Client: My target is the ribosomal subunit interface protein from Patescibacteria bacterium, possibly just one domain of it: MNIYFQTKSVEINQREKNFMAHRLYLFNTFFSWDTNAYIDIERTRPSHHGDDLYYVSIKIDDPQNQYFTEEYQENIRKAFDQAYRDMFRVVRSHRNKSRNLARRAGAKIKKLLKKRR

The starting antibody Fv is: VH: DVQLQESGPSLVKPSQTLSLTCSVTGDSITSGYWSWIRKFPGNRLEYMGYVNDFGDTVYNPSLKSRISITRDTSKNQYYLDLNSVTTEDTATYYCANEFFDYWGQGTLVTVSA VL: DIVLTQSPATLSVTPGNSVSLSCRASQSVLQFLHWYQQKSHESPRLLIKYADELESGIPSRFRGRGRGTRFRLSINSVETEDFGMYFCQQSLGPLSTFGGGTKLEIK

Predicted starting complex, target first:
């Protein structure tokens, strides 16, 4: 997995990058080596009357699948943590559905072969 | 401050189940990864597995049929069960948080007849 | 599994001298390598995370470096409290692994 950061109106240091990258590498069992992950981070200003809001999105481009999550929160860490948790749910759910579909297809093929004999 | 504390029996007979509790204060186990590690006589460390914020687990393949890691989020505790123990499971058992900057004090478990 | 090989197994040093400990990974772990100290009857203590980030409260005489498959922990001017076991640990994959350790002992 290769991880790319893009920022707008905000700076992140290497410690923050290492933390976010480490979290995404924990998906290692779900993805191939040539997977790309994109983390976009933006400081937004909702109005003259509000505090800054932080946007974080995570896009994972696997050779077979694409995943995208995004969050707006009061700080980068909270926005990333939420987007990360959403990504984990989406990826896990998709992997479970794909496994179950392949298992059912294999069982169906075996049943059809038994009928031939 | 995050604090972890192991508890459970110090002596287990062969073929029994070793059961340990990790009590966590200062952080919620509903977030992050919560691990079990053991140290054998002779100073070898072995990572046993973890439970994450969704209740998913990953186990060391050398233990896969014998290990279970569970949690009780209402008590902020997570647990290790190791089935069918032998004398080779004698070790100091540690719980640790996601980034291993916080460890419990460790508990020595001896497996002996 | 990613195998971590630490060398030497034992390192004897006179206090005041400097040492360097080696950890080699069987495949790239990028920067996701961490160093721990463990004294007798104590829990492991995190010294360095992500190859070179000094943990809060750890003396600046400790320094980590490396990336990929080759990593080193340096201790400048070893003090008497530094003697004990040192472990490297990788966290790139879902299953973390530890090195076999280096014992730092008084010469």
């Amino acid at each position: 997995m290769n991880i790319y950061f893009q920022t707008k109106s905000v700076e992140i240091n290497q410690r923050e990058k290492n933390f976010m990258a480490h979290r995404l590498y924990l998906f290692n069992t779900f993805f191939s080596w040539d997977t790309n992950a994109y983390i976009d981070i933006e400081r937004t200003r909702p109005s003259h009357h509000g505090d800054d809001l932080y946007y974080v999105s995570i896009k994972i481009d696997d050779p077979q699948n694409q995943y995208f999550t995004e969050e707006y929160q009061e700080n980068i860490r909270k926005a990333f943590d939420q987007a990360y948790r959403d990504m984990f749910r989406v990826v896990r759910s998709h992997r479970n559905k794909s496994r179950n579909l392949a298992r059912r297809a294999g069982a169906k093929i075996k049943k059809l072969l038994k009928k031939r004999r | 401050d995050v604090q972890l504390q192991e508890s459970g029996p110090s002596l287990v007979k062969p073929s029994q189940t070793l059961s340990l509790t990790c009590s966590v204060t200062g952080d919620s186990i509903t977030s992050g990864y919560w691990s079990w590690i053991r140290k054998f006589p002779g100073n070898r460390l072995e990572y046993m597995g973890y439970v994450n914020d969704f209740g998913d687990t990953v186990y060391n393949p050398s233990l896969k049929s014998r290990i279970s890691i569970t949690r009780d989020t209402s008590k902020n505790q997570y647990y290790l069960d190791l089935n069918s123990v032998t004398t080779e499971d004698t070790a100091t058992y540690y719980c640790a948080n996601e980034f291993f900057d916080y460890w419990g004090q460790g508990t020595l478990v001896t497996v002996s007849a | 599994d990613i195998v971590l090989t630490q060398s030497p197994a034992t390192l004897s040093v006179t206090p005041g001298n400097s040492v360097s400990l080696s950890c080699r990974a069987s495949q790239s772990v990028l920067q996701f390598l961490h160093w721990y100290q463990q004294k007798s009857h104590e829990s492991p203590r995190l010294l360095i995370k992500y190859a070179d980030e000094l943990e809060s409260g750890i003396p600046s005489r400790f320094r980590g470096r490396g990336r990929g498959t080759r990593f080193r922990l340096s201790i400048n001017s070893v003090e008497t409290e530094d003697f004990g076991m040192y472990f490297c640990q990788q966290s790139l994959g879902p299953l973390s692994t530890f090195g076999g350790g280096t014992k730092l002992e008084i010469k």

How does it sit?

Consultant: All structures and binding outcomes here are computed predictions, not measurements. Numbering is sequential along each chain, and residues without a VH or VL label are the target's.

The Fv lies across a helical surface. VL F32, VL Y50 and VL S91 gather around H22, while VH F99 touches F19 and H22. VH E98, VH D53 and VH D56 form salt bridges with R23, R85 and R92, respectively.

Client: What does VH D53E + VH V58F do?

Consultant: It gives a predicted gain and becomes the parent. In CDR-H2, the longer glutamate keeps the R85 salt bridge and also reaches R23, while phenylalanine meets T29, which valine did not steadily contact. Added reach may help at either site.

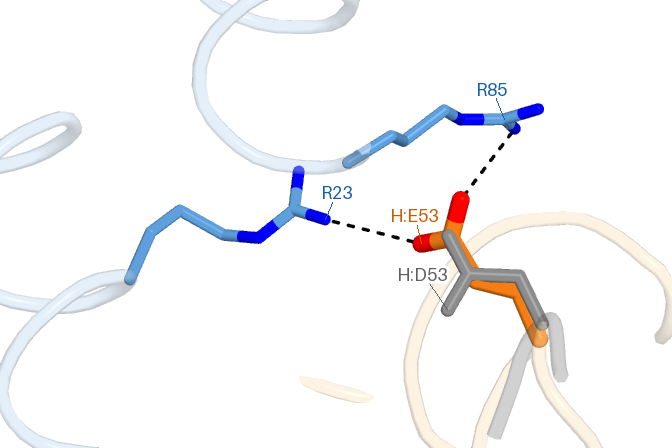
VH D53E beside R23 and R85, with the old side chain gray, the new one orange and target residues blue. These views use one predicted model apiece and draw its polar contacts as dashes; the text goes by what most predictions agree on, which may be fewer bonds.

Client: And VH N52Y + VL L92V?

Consultant: This mutant outperforms the parent in silico and replaces it. Tyrosine rests against F88, which asparagine only grazed, and valine retains the Y25 contact. The aromatic pairing plausibly helps, although VH E53 loses its bridge to R23.

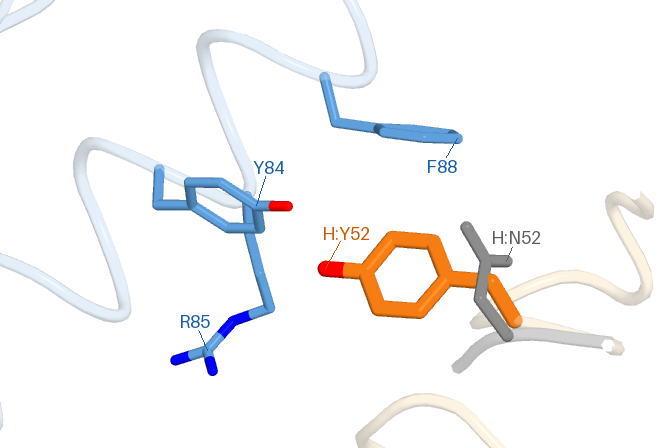
VH N52Y with Y84, R85 and F88.

Client: How about VH E98Q + VL Q27I + VL Q31Y?

Consultant: That is a large predicted loss, so the parent stays. Neutral glutamine in CDR-H3 gives up the R23 salt bridge and the L26 contact. VL Y31 touches N18 but loses the hydrogen bond, and VL position 27 remains off the interface. The lost polar pairings are the likely cost.

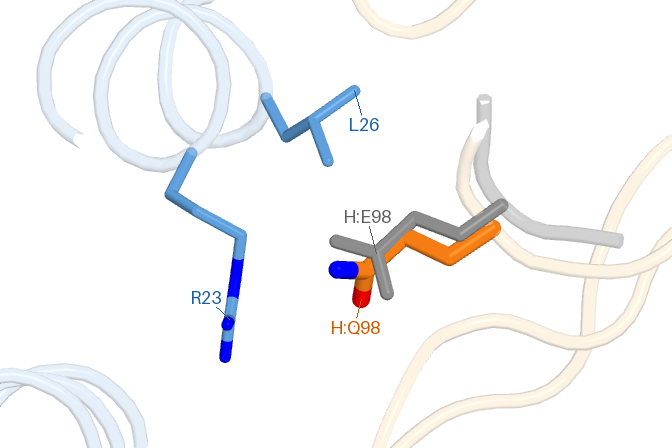
VH E98Q with R23 and L26.

Client: What about VH F99M + VL F32V?

Consultant: It is predicted to bind worse. Methionine still meets F19 and H22, but valine keeps only Y25 from a patch that included N18, A21 and H22. The pose shifts, perhaps because valine cannot cover what the ring did.

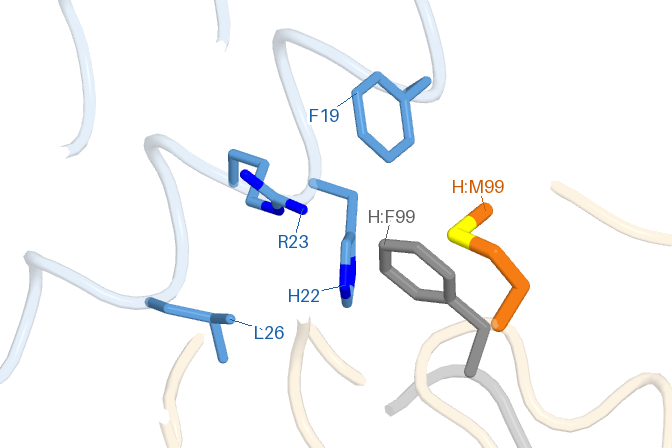
VH F99M among F19, H22, R23 and L26.

Client: VH E98R + VL P94Y?

Consultant: The pair is computed to be unfavorable. Arginine has no lasting target contact, and placing a positive charge near R23 probably hurts. Tyrosine in CDR-L3 reaches T29, but the pair's effects cannot be separated.

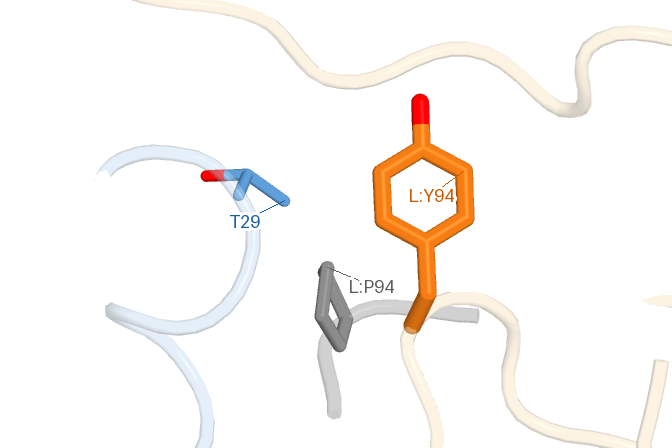
VL P94Y near T29, with the old binder laid onto the new pose.

Client: What happens with VH F99K + VL F32N + VL S91R?

Consultant: It is predicted to be strongly deleterious. No reliable binding pose emerges, so the new contacts are unknown. All three original residues touched H22; removing two rings and introducing two long, positive side chains may disrupt that snug site.

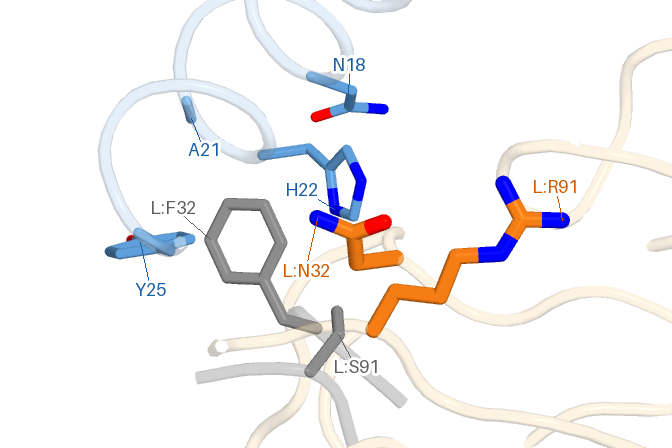
VL F32N and VL S91R with N18, A21, H22 and Y25.

Client: And VL L30K + VL G93N + VL P94T?

Consultant: This mutant is predicted to bind better and becomes the parent. Leucine only skimmed Y25, whereas lysine hydrogen-bonds to it and to the M1 backbone. VL position 93 stays peripheral. Threonine replaces a loosely touching proline and hydrogen-bonds to the backbone of Y25, L26, N28 and T29, plus the N28 side chain. Its hydroxyl and backbone NH, both absent in proline, likely contribute.

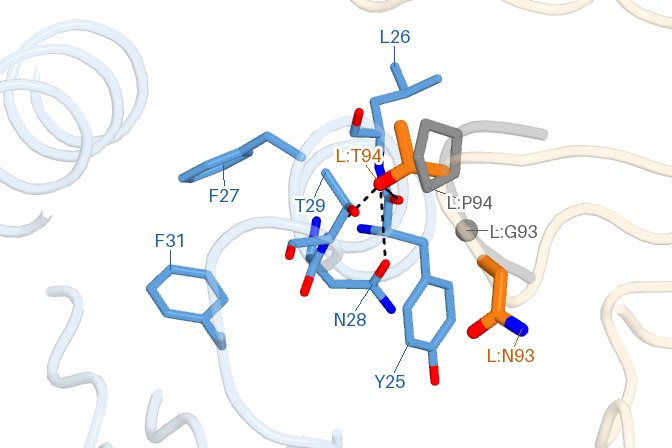
VL P94T and VL G93N alongside Y25, L26, F27, N28 and T29.

Client: What does VH F58L + VL N93S do?

Consultant: It underperforms badly in silico. Leucine only brushes T29, where the ring sat firmly. Serine is as peripheral as asparagine, though neighboring VL T94 loses a backbone hydrogen bond to N28. Either change could be responsible.

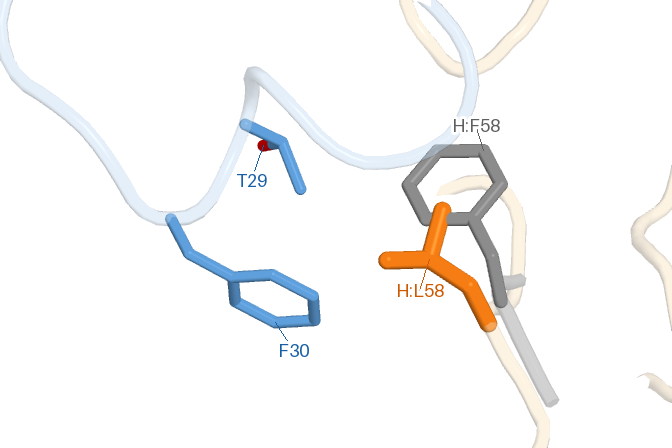
VH F58L with T29 and F30.

Client: How about VL Y50F + VL S91N?

Consultant: The predicted loss is large. Without its hydroxyl, the CDR-L2 ring keeps N18 but loses its hydrogen bond and contact with H22. Asparagine preserves serine's interactions with H22, which points toward the missing hydroxyl, although several VH contacts also disappear.

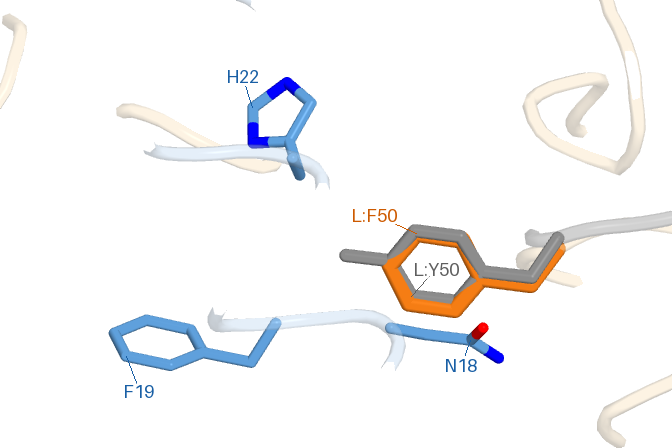
VL Y50F with N18, F19 and H22.

Client: VH Y52N + VL T94P?

Consultant: These reversions are computed to be highly unfavorable. Asparagine scarcely reaches F88, and proline touches L26 and T29 without any of threonine's hydrogen bonds. VH F54 picks up R85 and F88, apparently without compensating.

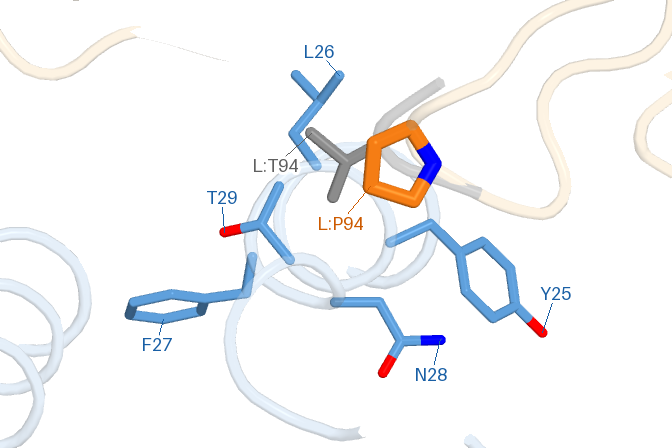
VL T94P beside the stretch from Y25 to T29.

Client: And VH F58V + VL T94P?

Consultant: That mutant is predicted to bind much worse. Valine still contacts T29 here, so the clearer damage is in VL: proline forfeits the hydrogen-bond network, and VL K30 lets go of M1.

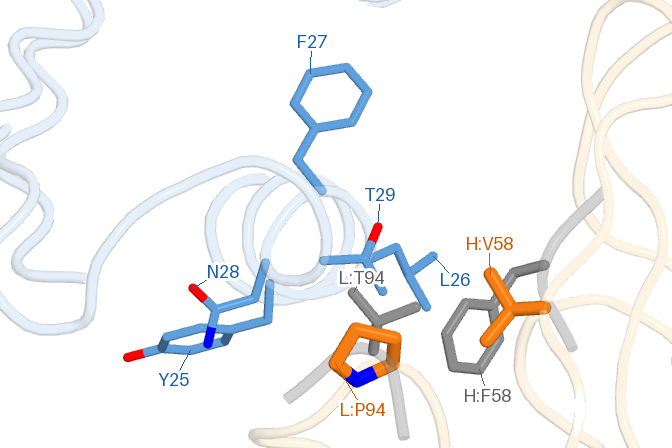
VL T94P and VH F58V with residues Y25 through T29.

Client: What about VH E98I + VL Y50F + VL E53D?

Consultant: It falls far short of the parent in silico. Isoleucine trades the R23 salt bridge for contact with L26. Phenylalanine touches H22 but cannot hydrogen-bond to it, while aspartate preserves the R15 salt bridge. Nonpolar contact seems a poor substitute for the lost pairings.

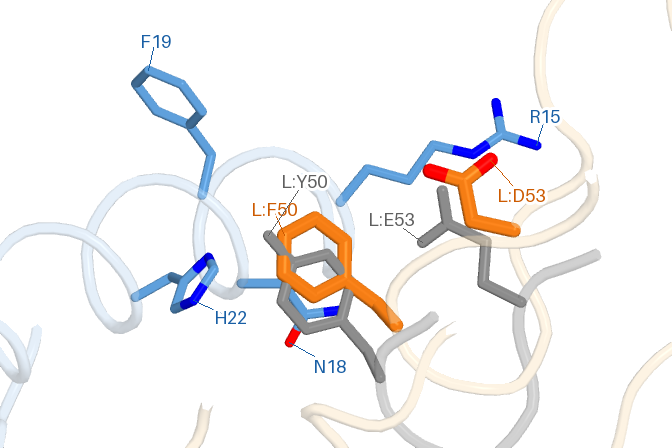
VL Y50F and VL E53D with R15, N18, F19 and H22.

Client: VL V92L + VL N93G + VL T94P?

Consultant: Restoring the original CDR-L3 gives a predicted loss. Leucine holds Y25 but lacks valine's backbone bond to N28, glycine remains marginal, and proline again drops threonine's hydrogen bonds. The contacts do not explain why this costs less than the other proline reversions.

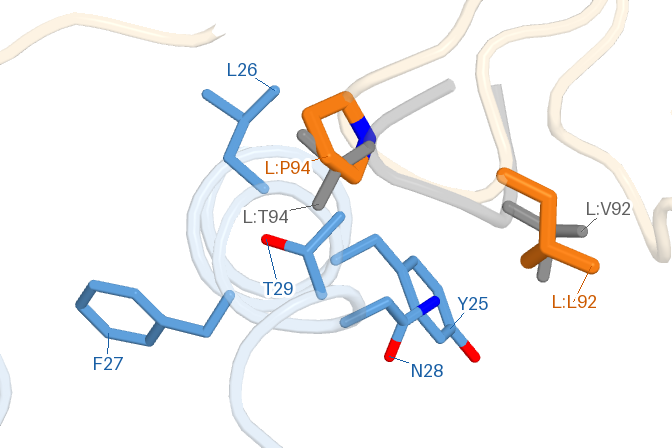
VL T94P and VL V92L near residues Y25 through T29.

Client: How does VH Y33W + VL F32V + VL E53Q fare?

Consultant: It is predicted to be severely deleterious. Tryptophan in CDR-H1 keeps L26 and Y84 but loses F88 and the hydrogen bond to Y84. Valine surrenders N18 and A21, and glutamine exchanges the R15 salt bridge for a hydrogen bond to N18. Any of these could matter.

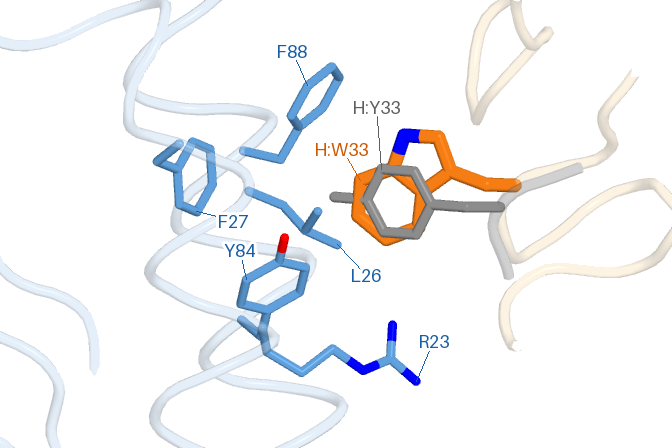
VH Y33W among R23, L26, F27, Y84 and F88.

Client: And VL V92K + VL T94P?

Consultant: A large loss is predicted. Lysine still lies against Y25, but the backbone bond to N28 goes, as do threonine's bonds and the VL K30 link to M1. The recurring losses with proline suggest threonine matters, though it is never changed alone.

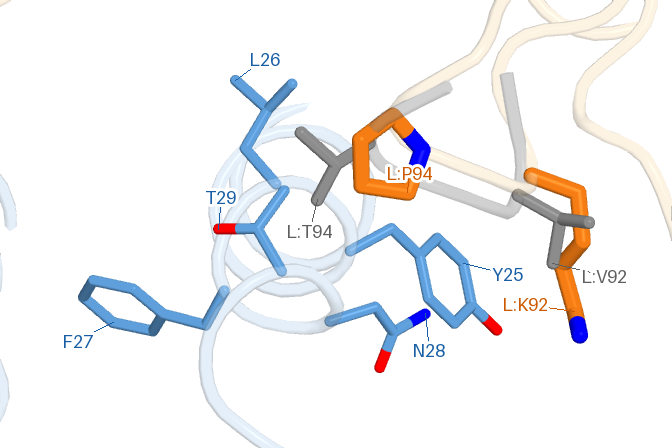
VL T94P and VL V92K with residues Y25 through T29.

Client: What about VH Y50T + VH E53I + VH F54Y?

Consultant: It is computed to be very unfavorable. Threonine no longer reaches the L26 backbone, although VH Y52 takes over that hydrogen bond. Isoleucine touches R85 and F88, and VH Y54 spreads across F88, R89 and R92, where phenylalanine only grazed R89. These richer contacts leave the loss unexplained; removing an acid beside arginines may contribute.

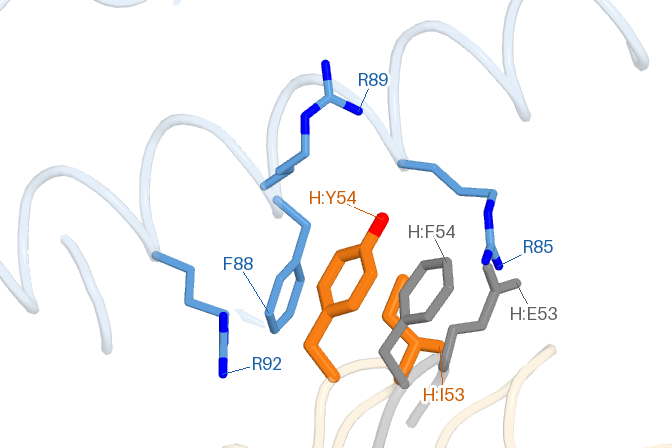
VH F54Y and VH E53I with R85, F88, R89 and R92.

Client: Which design comes out best overall?

Consultant: The parent carrying VH N52Y + VH D53E + VH V58F + VL L30K + VL L92V + VL G93N + VL P94T. It is predicted to bind far better than the start, with a confidently modelled interface: VH: DVQLQESGPSLVKPSQTLSLTCSVTGDSITSGYWSWIRKFPGNRLEYMGYVYEFGDTFYNPSLKSRISITRDTSKNQYYLDLNSVTTEDTATYYCANEFFDYWGQGTLVTVSA VL: DIVLTQSPATLSVTPGNSVSLSCRASQSVKQFLHWYQQKSHESPRLLIKYADELESGIPSRFRGRGRGTRFRLSINSVETEDFGMYFCQQSVNTLSTFGGGTKLEIK

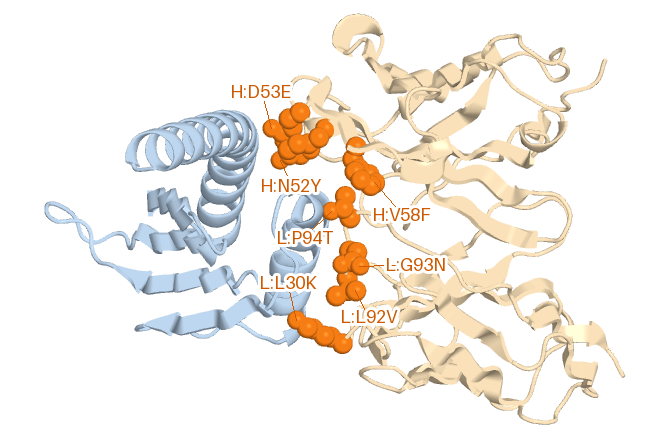
The final complex, with the target pale blue, the binder pale orange and side chains differing from the start as orange spheres.

Client: So what does this target want from a binder?

Consultant: Since the changes come in groups, individual roles are inferences. The predictions favor aromatic coverage around H22 from VL F32 and VH F99, with hydrogen bonds from VL Y50 and VL S91. They favor VH Y33 against L26 and Y84, VH Y52 against F88, and VH F58 against T29.

Acids suit the arginines: VH E98 for R23, VH D56 for R92 and VL E53 for R15. The backbone from Y25 to T29 suits a small hydrogen-bonding residue, VL T94, with VL K30 securing Y25 and M1 nearby.

The predictions argue against proline at VL 94, losing the charge at VH 98 or the hydroxyl at VL 50, shrinking the interface rings, and crowding H22 with positive side chains.